The starting design was an antibody Fv modelled against the strands and an adjoining loop of a YcfA family protein from Pseudomonadota.

Target: MYRVYKRYMNSADLIRELKKAGWMEVRSRGSHHIFRHPDHGHSVTVPHPKKGLGKGLVAAIRKQAGLK

Starting design: VH: QVQLQESGPGLVKPSQTLSLTCSFSGFSLTTFLTGVGWIRQPSGKGLEWLAHIYDDDEKFYNPSLKSRLTISKDTSKNQVSLKITSVTAADTAVYFCARLDEDKARFDSWGQGTLVTVSS VL: DIQMTQSTSSLSASVGDRVTITCRASQSIKKFLNWYQQKPGKAVKLLIYWANRLQSGVPSRFSGSGSGTDYTLTISSLQQEDFATYFCQQTYSKAYTFGQGTKLEIK

Predicted starting complex, target first:
């Protein structure tokens, strides 16, 4: 079964995906959680906790993290 | 273009408080993932990180010096200040400020440094 | 704190030489290591970030490598302007510690 359309609905699920891909949380301030990965050369920031992230923001974060 | 310049007293007596100011242009501390740090170098020695402050006002200090250090920013003036209390001759050094790019965890633009001598 | 050690404090070399400078961390820093160049009378210059990424405007003769605790900066063909002191720095922890420096001198 093909799961192309399943999306993360909340920030906790997105963060779990980032961590499984090797991203490490390095700092957080209020709702902004900053992640780094040694092979990507930049940080990714996730608003957290959020029960629902917009589709556009999820897509942008996934693209920055190399997750598509 | 990014520029940073340190200013300080030049000479400070032992036990006094050393006050330093970093004035910068070409970036703002209102920009996400931006910071400014202070690094010093005693004569003939290496670089020692002292402190840095981010755009969200979160501050980090060298643990060996933390009780004596205070970093602060004035975003409207594009300035960052460092205070070092109870100075001794060991605080004689060239003091640098540098832009911290938090996105890539790097000090990517440095001032020329200012010499501070602690002497009676 | 993570301590950074540059075991060689001074290194002599000639123009055209391949030069390697080493840096060791007291624990794994997972490639979160930067290299800086310092010349008298000039601002400190970032060369390499995150072990092997070349900073914009830095000549391609500079390269970095390493992982875990052991890291190197390499200059593939030394130029007159490369005589300077080189510092590594870890940014894995919140205390951004530097190595003590390696001075590269003309032979």

Numbering is sequential along each chain. Heavy-chain acidic and aromatic residues surrounded target Arg27 and Arg29, while the light chain covered target Met24, Arg36 and the loop from Pro38 to His42. All structures and binding effects described here, however plausible, were computed rather than measured.

## Mutant 1: light-chain Arg53

The edit put phenylalanine in place of light-chain Arg53, a CDR-L2 residue that hydrogen-bonded to the target's Asp39 backbone and lay against Gly41. Our calculations indicated that it favored complex formation, and this mutant became the parent. The ring rested along target Asp39, His40 and Gly41, suggesting that broader packing outweighed the lost hydrogen bond.

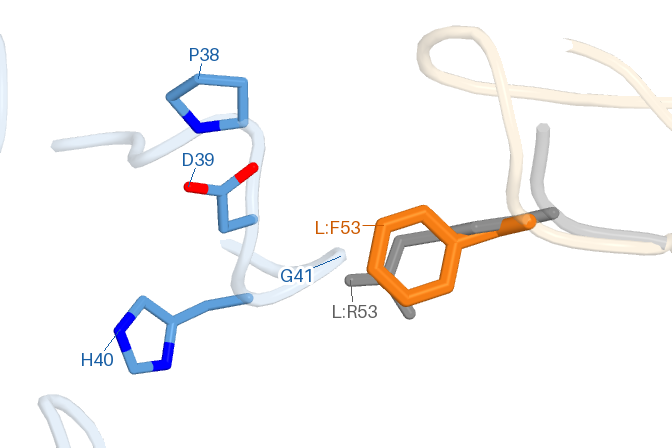
Phenylalanine (orange) in place of light-chain Arg53 (gray), with target Pro38 to Gly41 (blue). Only one of the repeated predictions is pictured each time, with dashes for its possible hydrogen bonds; some don't hold up in repeat predictions, and the text doesn't count them.

## Mutant 2: heavy-chain Tyr54 and Asp55

In CDR-H2, glutamate went in place of Tyr54, which contacted target Arg27, and glutamine in place of Asp55, which paired with target Arg29. The variant was dropped, predicted to bind far worse. Glu54 formed salt bridges with both arginines, Gln55 only grazed Arg29, and heavy-chain Lys104 reached target Gly41. The new contacts apparently could not replace the old.

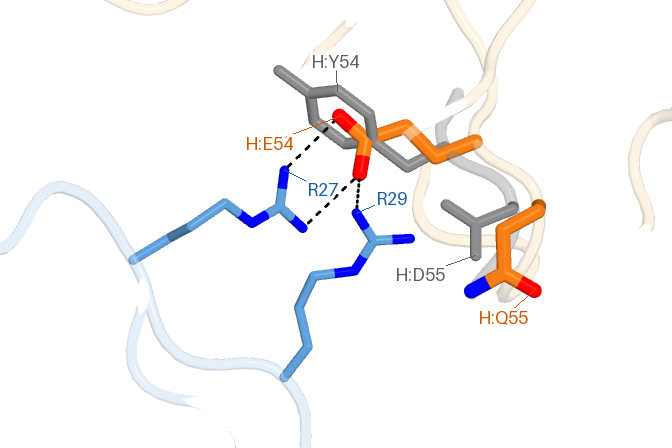
Heavy-chain Glu54 and Gln55 in place of tyrosine and aspartate, with target Arg27 and Arg29.

## Mutant 3: heavy-chain Glu102

Asparagine went in place of Glu102 in CDR-H3, which made a salt bridge with target Arg27 and a backbone hydrogen bond to target Arg36. Predicted affinity fell steeply relative to the parent. No reliable binding geometry emerged, but a shorter, neutral side chain could not have kept the salt bridge.

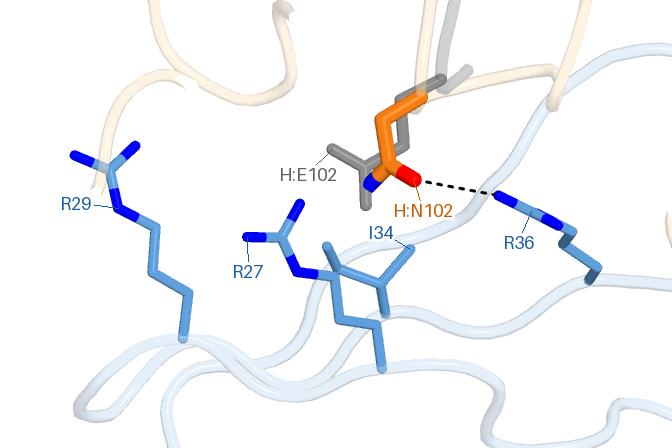
Asparagine in place of heavy-chain Glu102, with target Arg27, Arg29, Ile34 and Arg36.

## Mutant 4: light-chain Phe32 to arginine

Phe32 in CDR-L1 nestled against target Met24, Arg36 and Pro38. With arginine in its place, computed binding went down sharply. The complex could not be placed with confidence; a positive charge beside Arg36 may have been repelled.

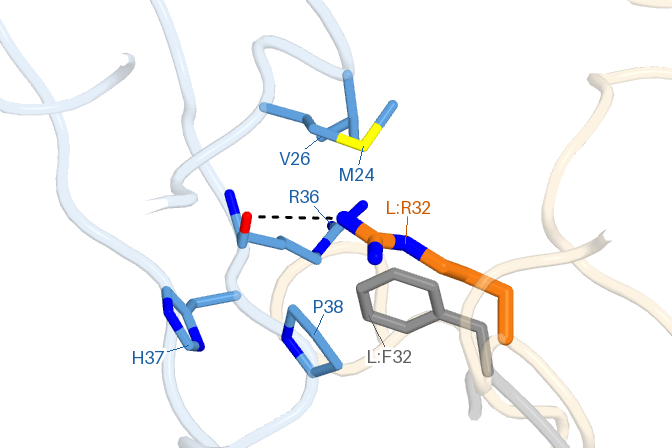
Arginine in place of light-chain Phe32, with target Met24, Val26 and Arg36 to Pro38.

## Mutant 5: light-chain Phe32 to tyrosine

Tyrosine in place of Phe32 offered the same patch a ring bearing a hydroxyl. Calculations indicated that this strongly disfavored complex formation. The arrangement was uncertain, though the site may have lacked room or a partner for the hydroxyl.

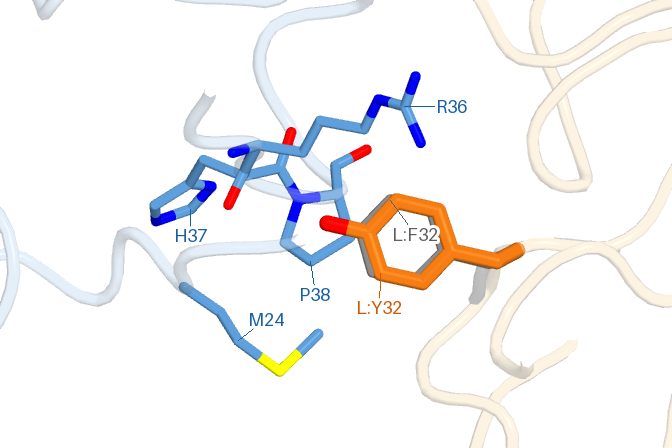
Tyrosine in place of light-chain Phe32, with target Met24 and Arg36 to Pro38.

## Mutant 6: light-chain Phe32 to valine

Valine in place of Phe32 presented that patch with a smaller, branched hydrophobe. This variant was discarded, with much weaker predicted binding and no dependable model. Hydrophobicity alone seemed insufficient without phenylalanine's size and shape.

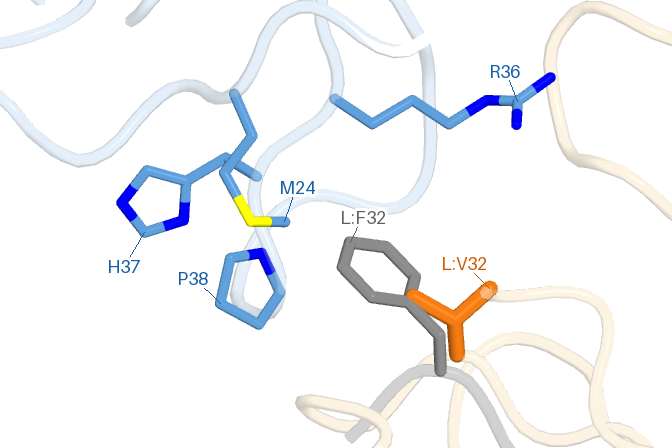
Valine in place of light-chain Phe32, with target Met24 and Arg36 to Pro38.

## Mutant 7: heavy-chain Asp103

Asparagine went in place of Asp103 in CDR-H3, which touched target His42 and hydrogen-bonded with target Ser43. Predicted affinity stayed about level, and the parent was retained. Asn103 lost the His42 contact but kept the hydrogen bonds, which involved backbone atoms and apparently needed no charge.

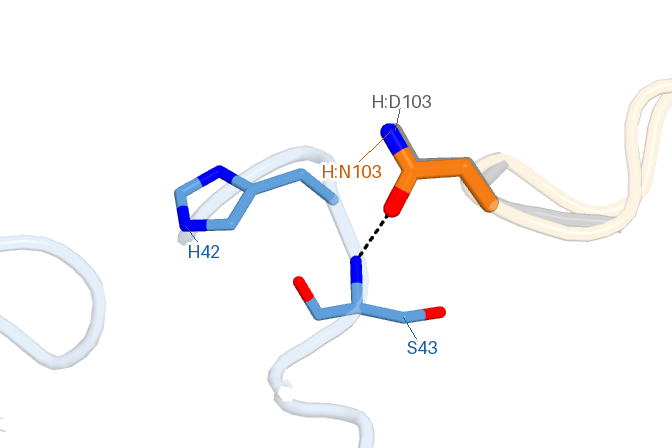
Asparagine in place of heavy-chain Asp103, with target His42 and Ser43.

## Mutant 8: heavy-chain Leu33 and light-chain Tyr96

Valine went in place of Leu33 (CDR-H1), which leaned on target Ile34, and histidine in place of Tyr96 (CDR-L3), which brushed target Arg36. With these edits, modelled binding went down. Val33, probably too short, lost Ile34 and only skimmed target Arg29, while His96 made no lasting contact. Either edit could have been responsible.

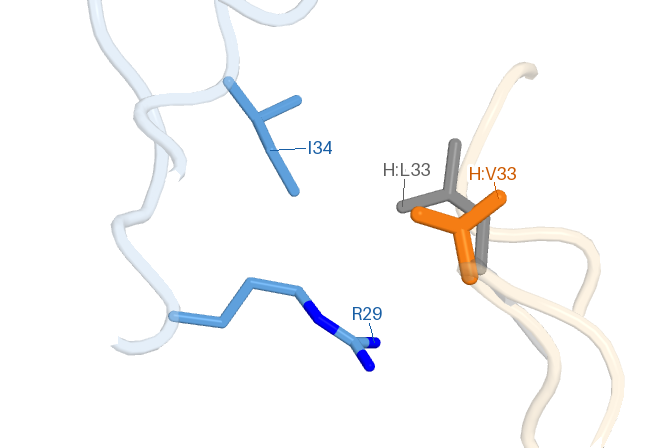
Valine in place of heavy-chain Leu33, with target Arg29 and Ile34.

## Mutant 9: heavy-chain Leu33 and light-chain Tyr96 again

Methionine went in place of Leu33, beside target Ile34, and proline in place of Tyr96, near target Arg36. Our calculations indicated that the pair favored complex formation, and both entered the parent. Met33 kept the Ile34 contact, whereas Pro96 had no consistent target partner. These contacts did not explain the gain or assign it to either edit.

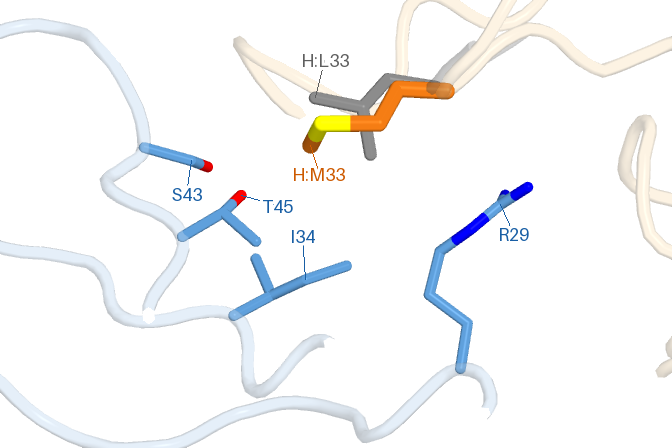
Methionine in place of heavy-chain Leu33, with target Arg29, Ile34, Ser43 and Thr45.

## Mutant 10: heavy-chain Asp55

Leucine went in place of Asp55, a salt-bridge partner of target Arg29. The variant was set aside, predicted to bind worse. Leu55 found no stable hold on the target, suggesting that the charge pair had been useful.

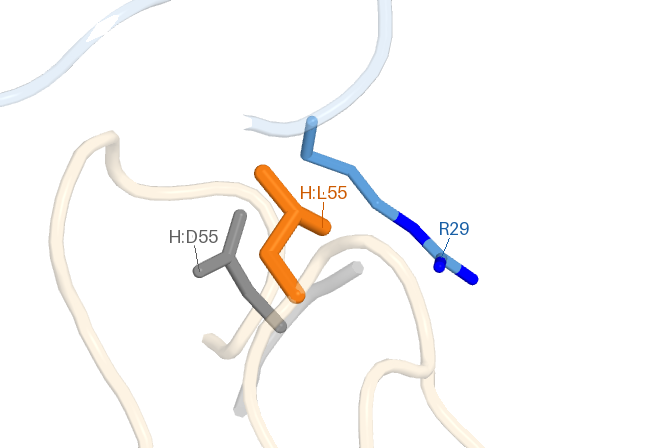
Leucine in place of heavy-chain Asp55, with target Arg29.

## Mutant 11: heavy-chain Asp56 and light-chain Phe53

Glutamine went in place of Asp56, which bridged target Arg27 and Arg29, and serine in place of Phe53, which covered target Asp39 to Gly41. Predicted affinity fell far below the parent's, and no trustworthy geometry emerged. Losing the charge, the ring or both may have been the cause.

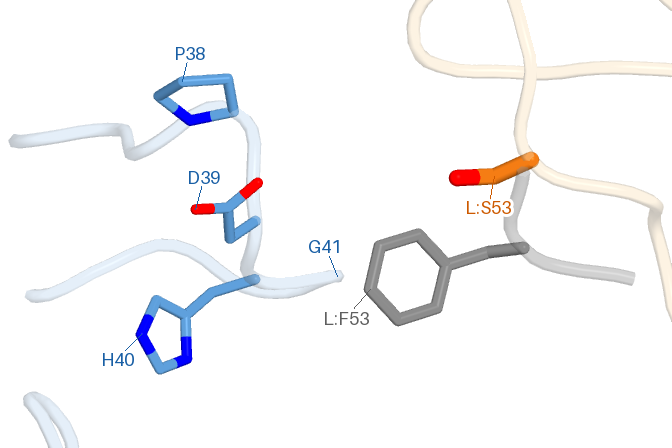
Serine in place of light-chain Phe53, with target Pro38 to Gly41.

## Mutant 12: heavy-chain Ala105

Ala105 in CDR-H3 scarcely reached target Arg36. With glutamate in its place, computed binding went down greatly. Yet Glu105 packed against Arg36 and formed a salt bridge with it, and heavy-chain Lys104 met target Gly41. The contacts left the loss unexplained; burying a larger, charged group may have been costly.

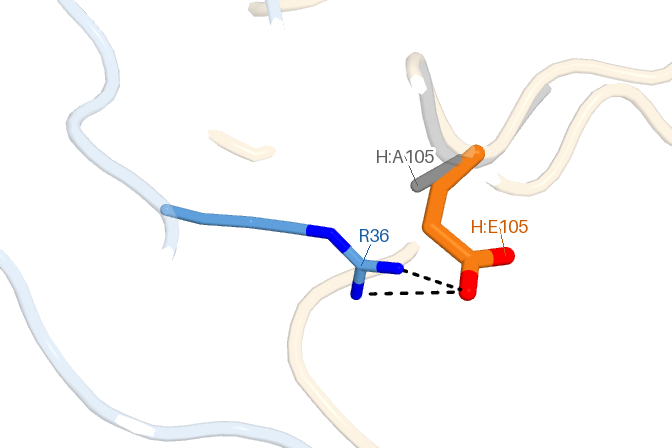
Glutamate in place of heavy-chain Ala105, with target Arg36.

## Mutant 13: heavy-chain Glu58 and light-chain Phe32

Aspartate went in place of Glu58 (CDR-H2), which paired with target Arg27, and alanine in place of Phe32, against target Met24, Arg36 and Pro38. Calculations indicated that the edits strongly disfavored complex formation. The binding mode was unresolved. Earlier mutants made the missing ring the likelier cause, although Asp58 was not tested alone.

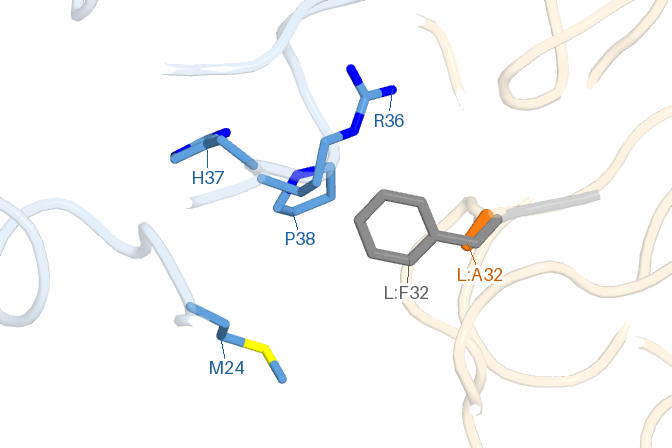
Alanine in place of light-chain Phe32, with target Met24 and Arg36 to Pro38.

## Mutant 14: heavy-chain Tyr54 and light-chain Phe53

Valine went in place of Tyr54, against target Arg27, and methionine in place of Phe53, along target Asp39 to Gly41. The variant was dropped, with far poorer predicted binding. No reliable model resulted, and removing either flat ring could have spoiled the packing.

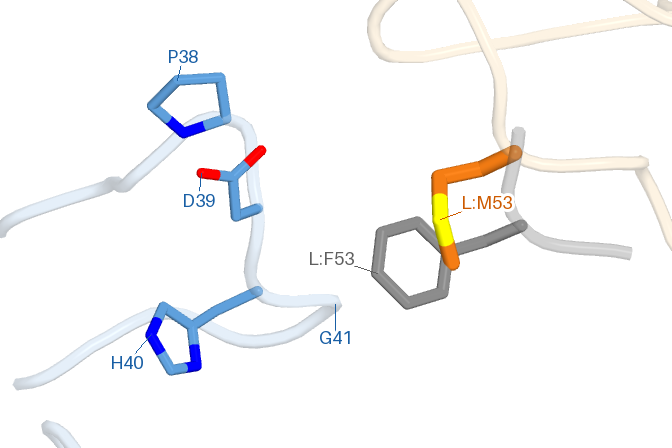
Methionine in place of light-chain Phe53, with target Pro38 to Gly41.

## Mutant 15: heavy-chain Phe32 and Glu58

Tyrosine went in place of heavy-chain Phe32 (CDR-H1), which lay against target Arg29, and glycine in place of Glu58, which paired with target Arg27. Predicted affinity rose, and this mutant became the parent. Tyr32 stayed on Arg29, now joined by heavy-chain Met33, while Gly58 hardly reached Arg27. That salt bridge thus seemed dispensable, though neither edit could be credited alone.

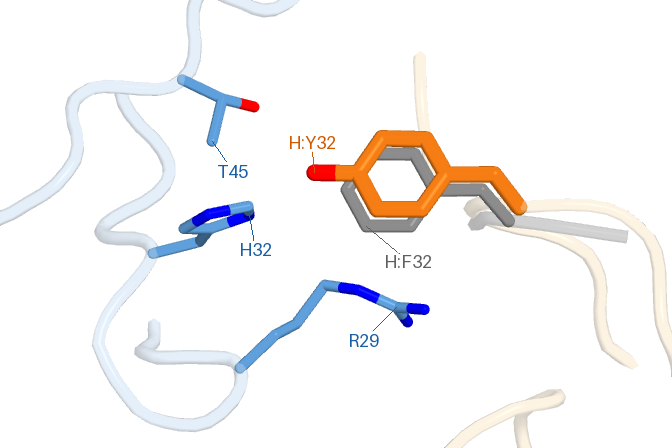
Tyrosine in place of heavy-chain Phe32, with target Arg29, His32 and Thr45.

## Mutant 16: heavy-chain Met33 and light-chain Phe32

Leucine went in place of Met33, which touched target Arg29 and Ile34, and glutamine in place of Phe32, now against target Met24 and Arg36 to Pro38. With both edits, modelled binding went down sharply. Leu33 kept only Arg29, and Gln32 merely grazed Met24 and Arg36. Light-chain Trp50 traded target Pro38 for His40, and heavy-chain Glu102 gained packing against target Arg27. Lost hydrophobic contact on both chains probably contributed.

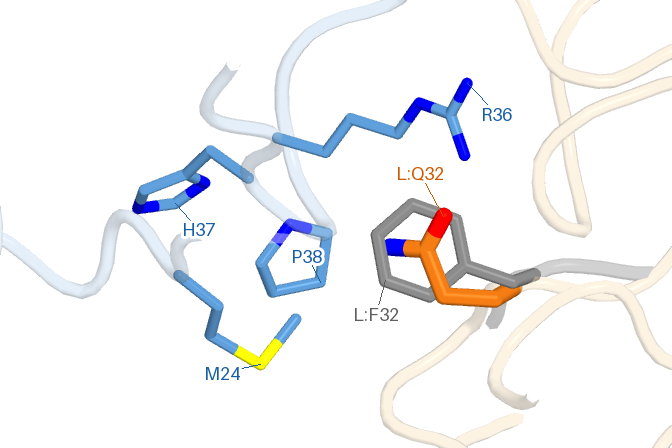
Glutamine in place of light-chain Phe32, with target Met24 and Arg36 to Pro38.

## Mutant 17: light-chain Phe32 and Phe53

Leucine went in place of Phe32, on that same patch, and tyrosine in place of Phe53, along target Asp39 to Gly41. Our calculations indicated that this pair heavily disfavored complex formation. Leu32 retained only target Pro38; Tyr53 touched Gly41 and hydrogen-bonded to the Asp39 and Gly41 backbones. The new bonds apparently did not repay the reduced packing.

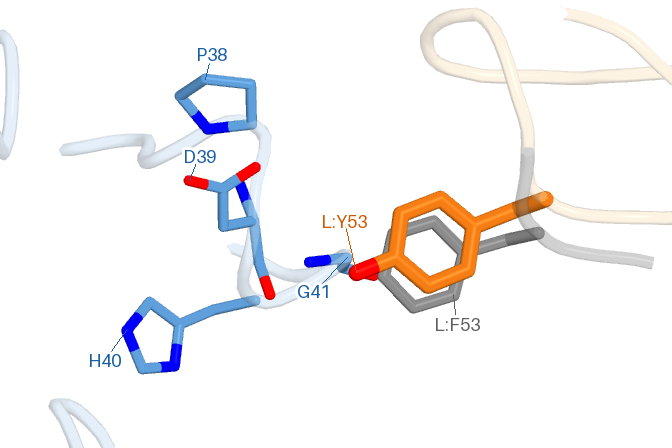
Tyrosine in place of light-chain Phe53, with target Pro38 to Gly41.

## Mutant 18: heavy-chain Tyr54 and Gly58

Phenylalanine went in place of Tyr54, which pressed against target Arg27, and leucine in place of Gly58, which just brushed it. The variant was rejected, predicted to bind worse. Leu58 contacted Arg27, but heavy-chain Phe60 no longer did, and Phe54 only skimmed target Arg27 and Arg29. Leucine may have displaced the rings, or the missing hydroxyl may have mattered.

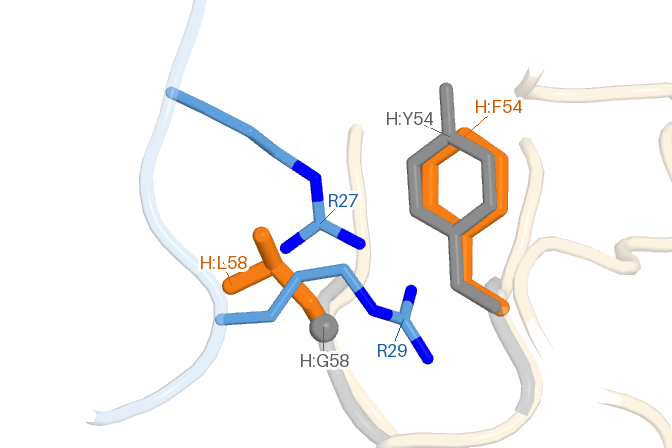
Heavy-chain Phe54 and Leu58 in place of tyrosine and glycine, with target Arg27 and Arg29.

## The resulting design

The best design was mutant 15, carrying heavy-chain Tyr32, Met33 and Gly58 with light-chain Phe53 and Pro96. It was predicted to bind far better than the starting design, with moderate confidence in its modelled interface.

Final design: VH: QVQLQESGPGLVKPSQTLSLTCSFSGFSLTTYMTGVGWIRQPSGKGLEWLAHIYDDDGKFYNPSLKSRLTISKDTSKNQVSLKITSVTAADTAVYFCARLDEDKARFDSWGQGTLVTVSS VL: DIQMTQSTSSLSASVGDRVTITCRASQSIKKFLNWYQQKPGKAVKLLIYWANFLQSGVPSRFSGSGSGTDYTLTISSLQQEDFATYFCQQTYSKAPTFGQGTKLEIK

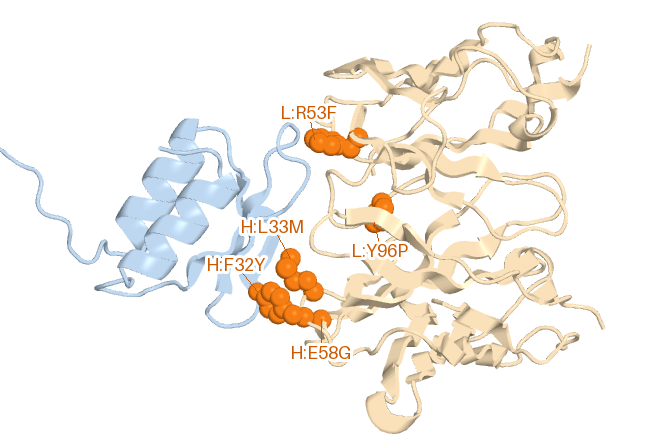
The final complex, with the target pale blue, the binder pale orange and side chains that differ from the start as orange spheres.

Around target Arg27 and Arg29, the predictions favored complementary acids at heavy-chain 55, 102 and probably 56, with aromatic rings at heavy-chain 32, 54 and 60 packing against the arginines. The favored combinations also had glycine at heavy-chain 58 and a hydrophobe at heavy-chain 33 long enough to reach target Ile34. Heavy-chain 103 accepted aspartate or asparagine for hydrogen bonding to target Ser43.

On the light chain, the predictions favored aromatic packing: Phe32 against target Met24, Arg36 and Pro38, with Trp50 and Phe53 along the target loop. They argued against replacing light-chain Phe32, even with tyrosine, neutralizing heavy-chain Asp55 or Glu102, or putting glutamate at heavy-chain 105, despite the salt bridge it offered.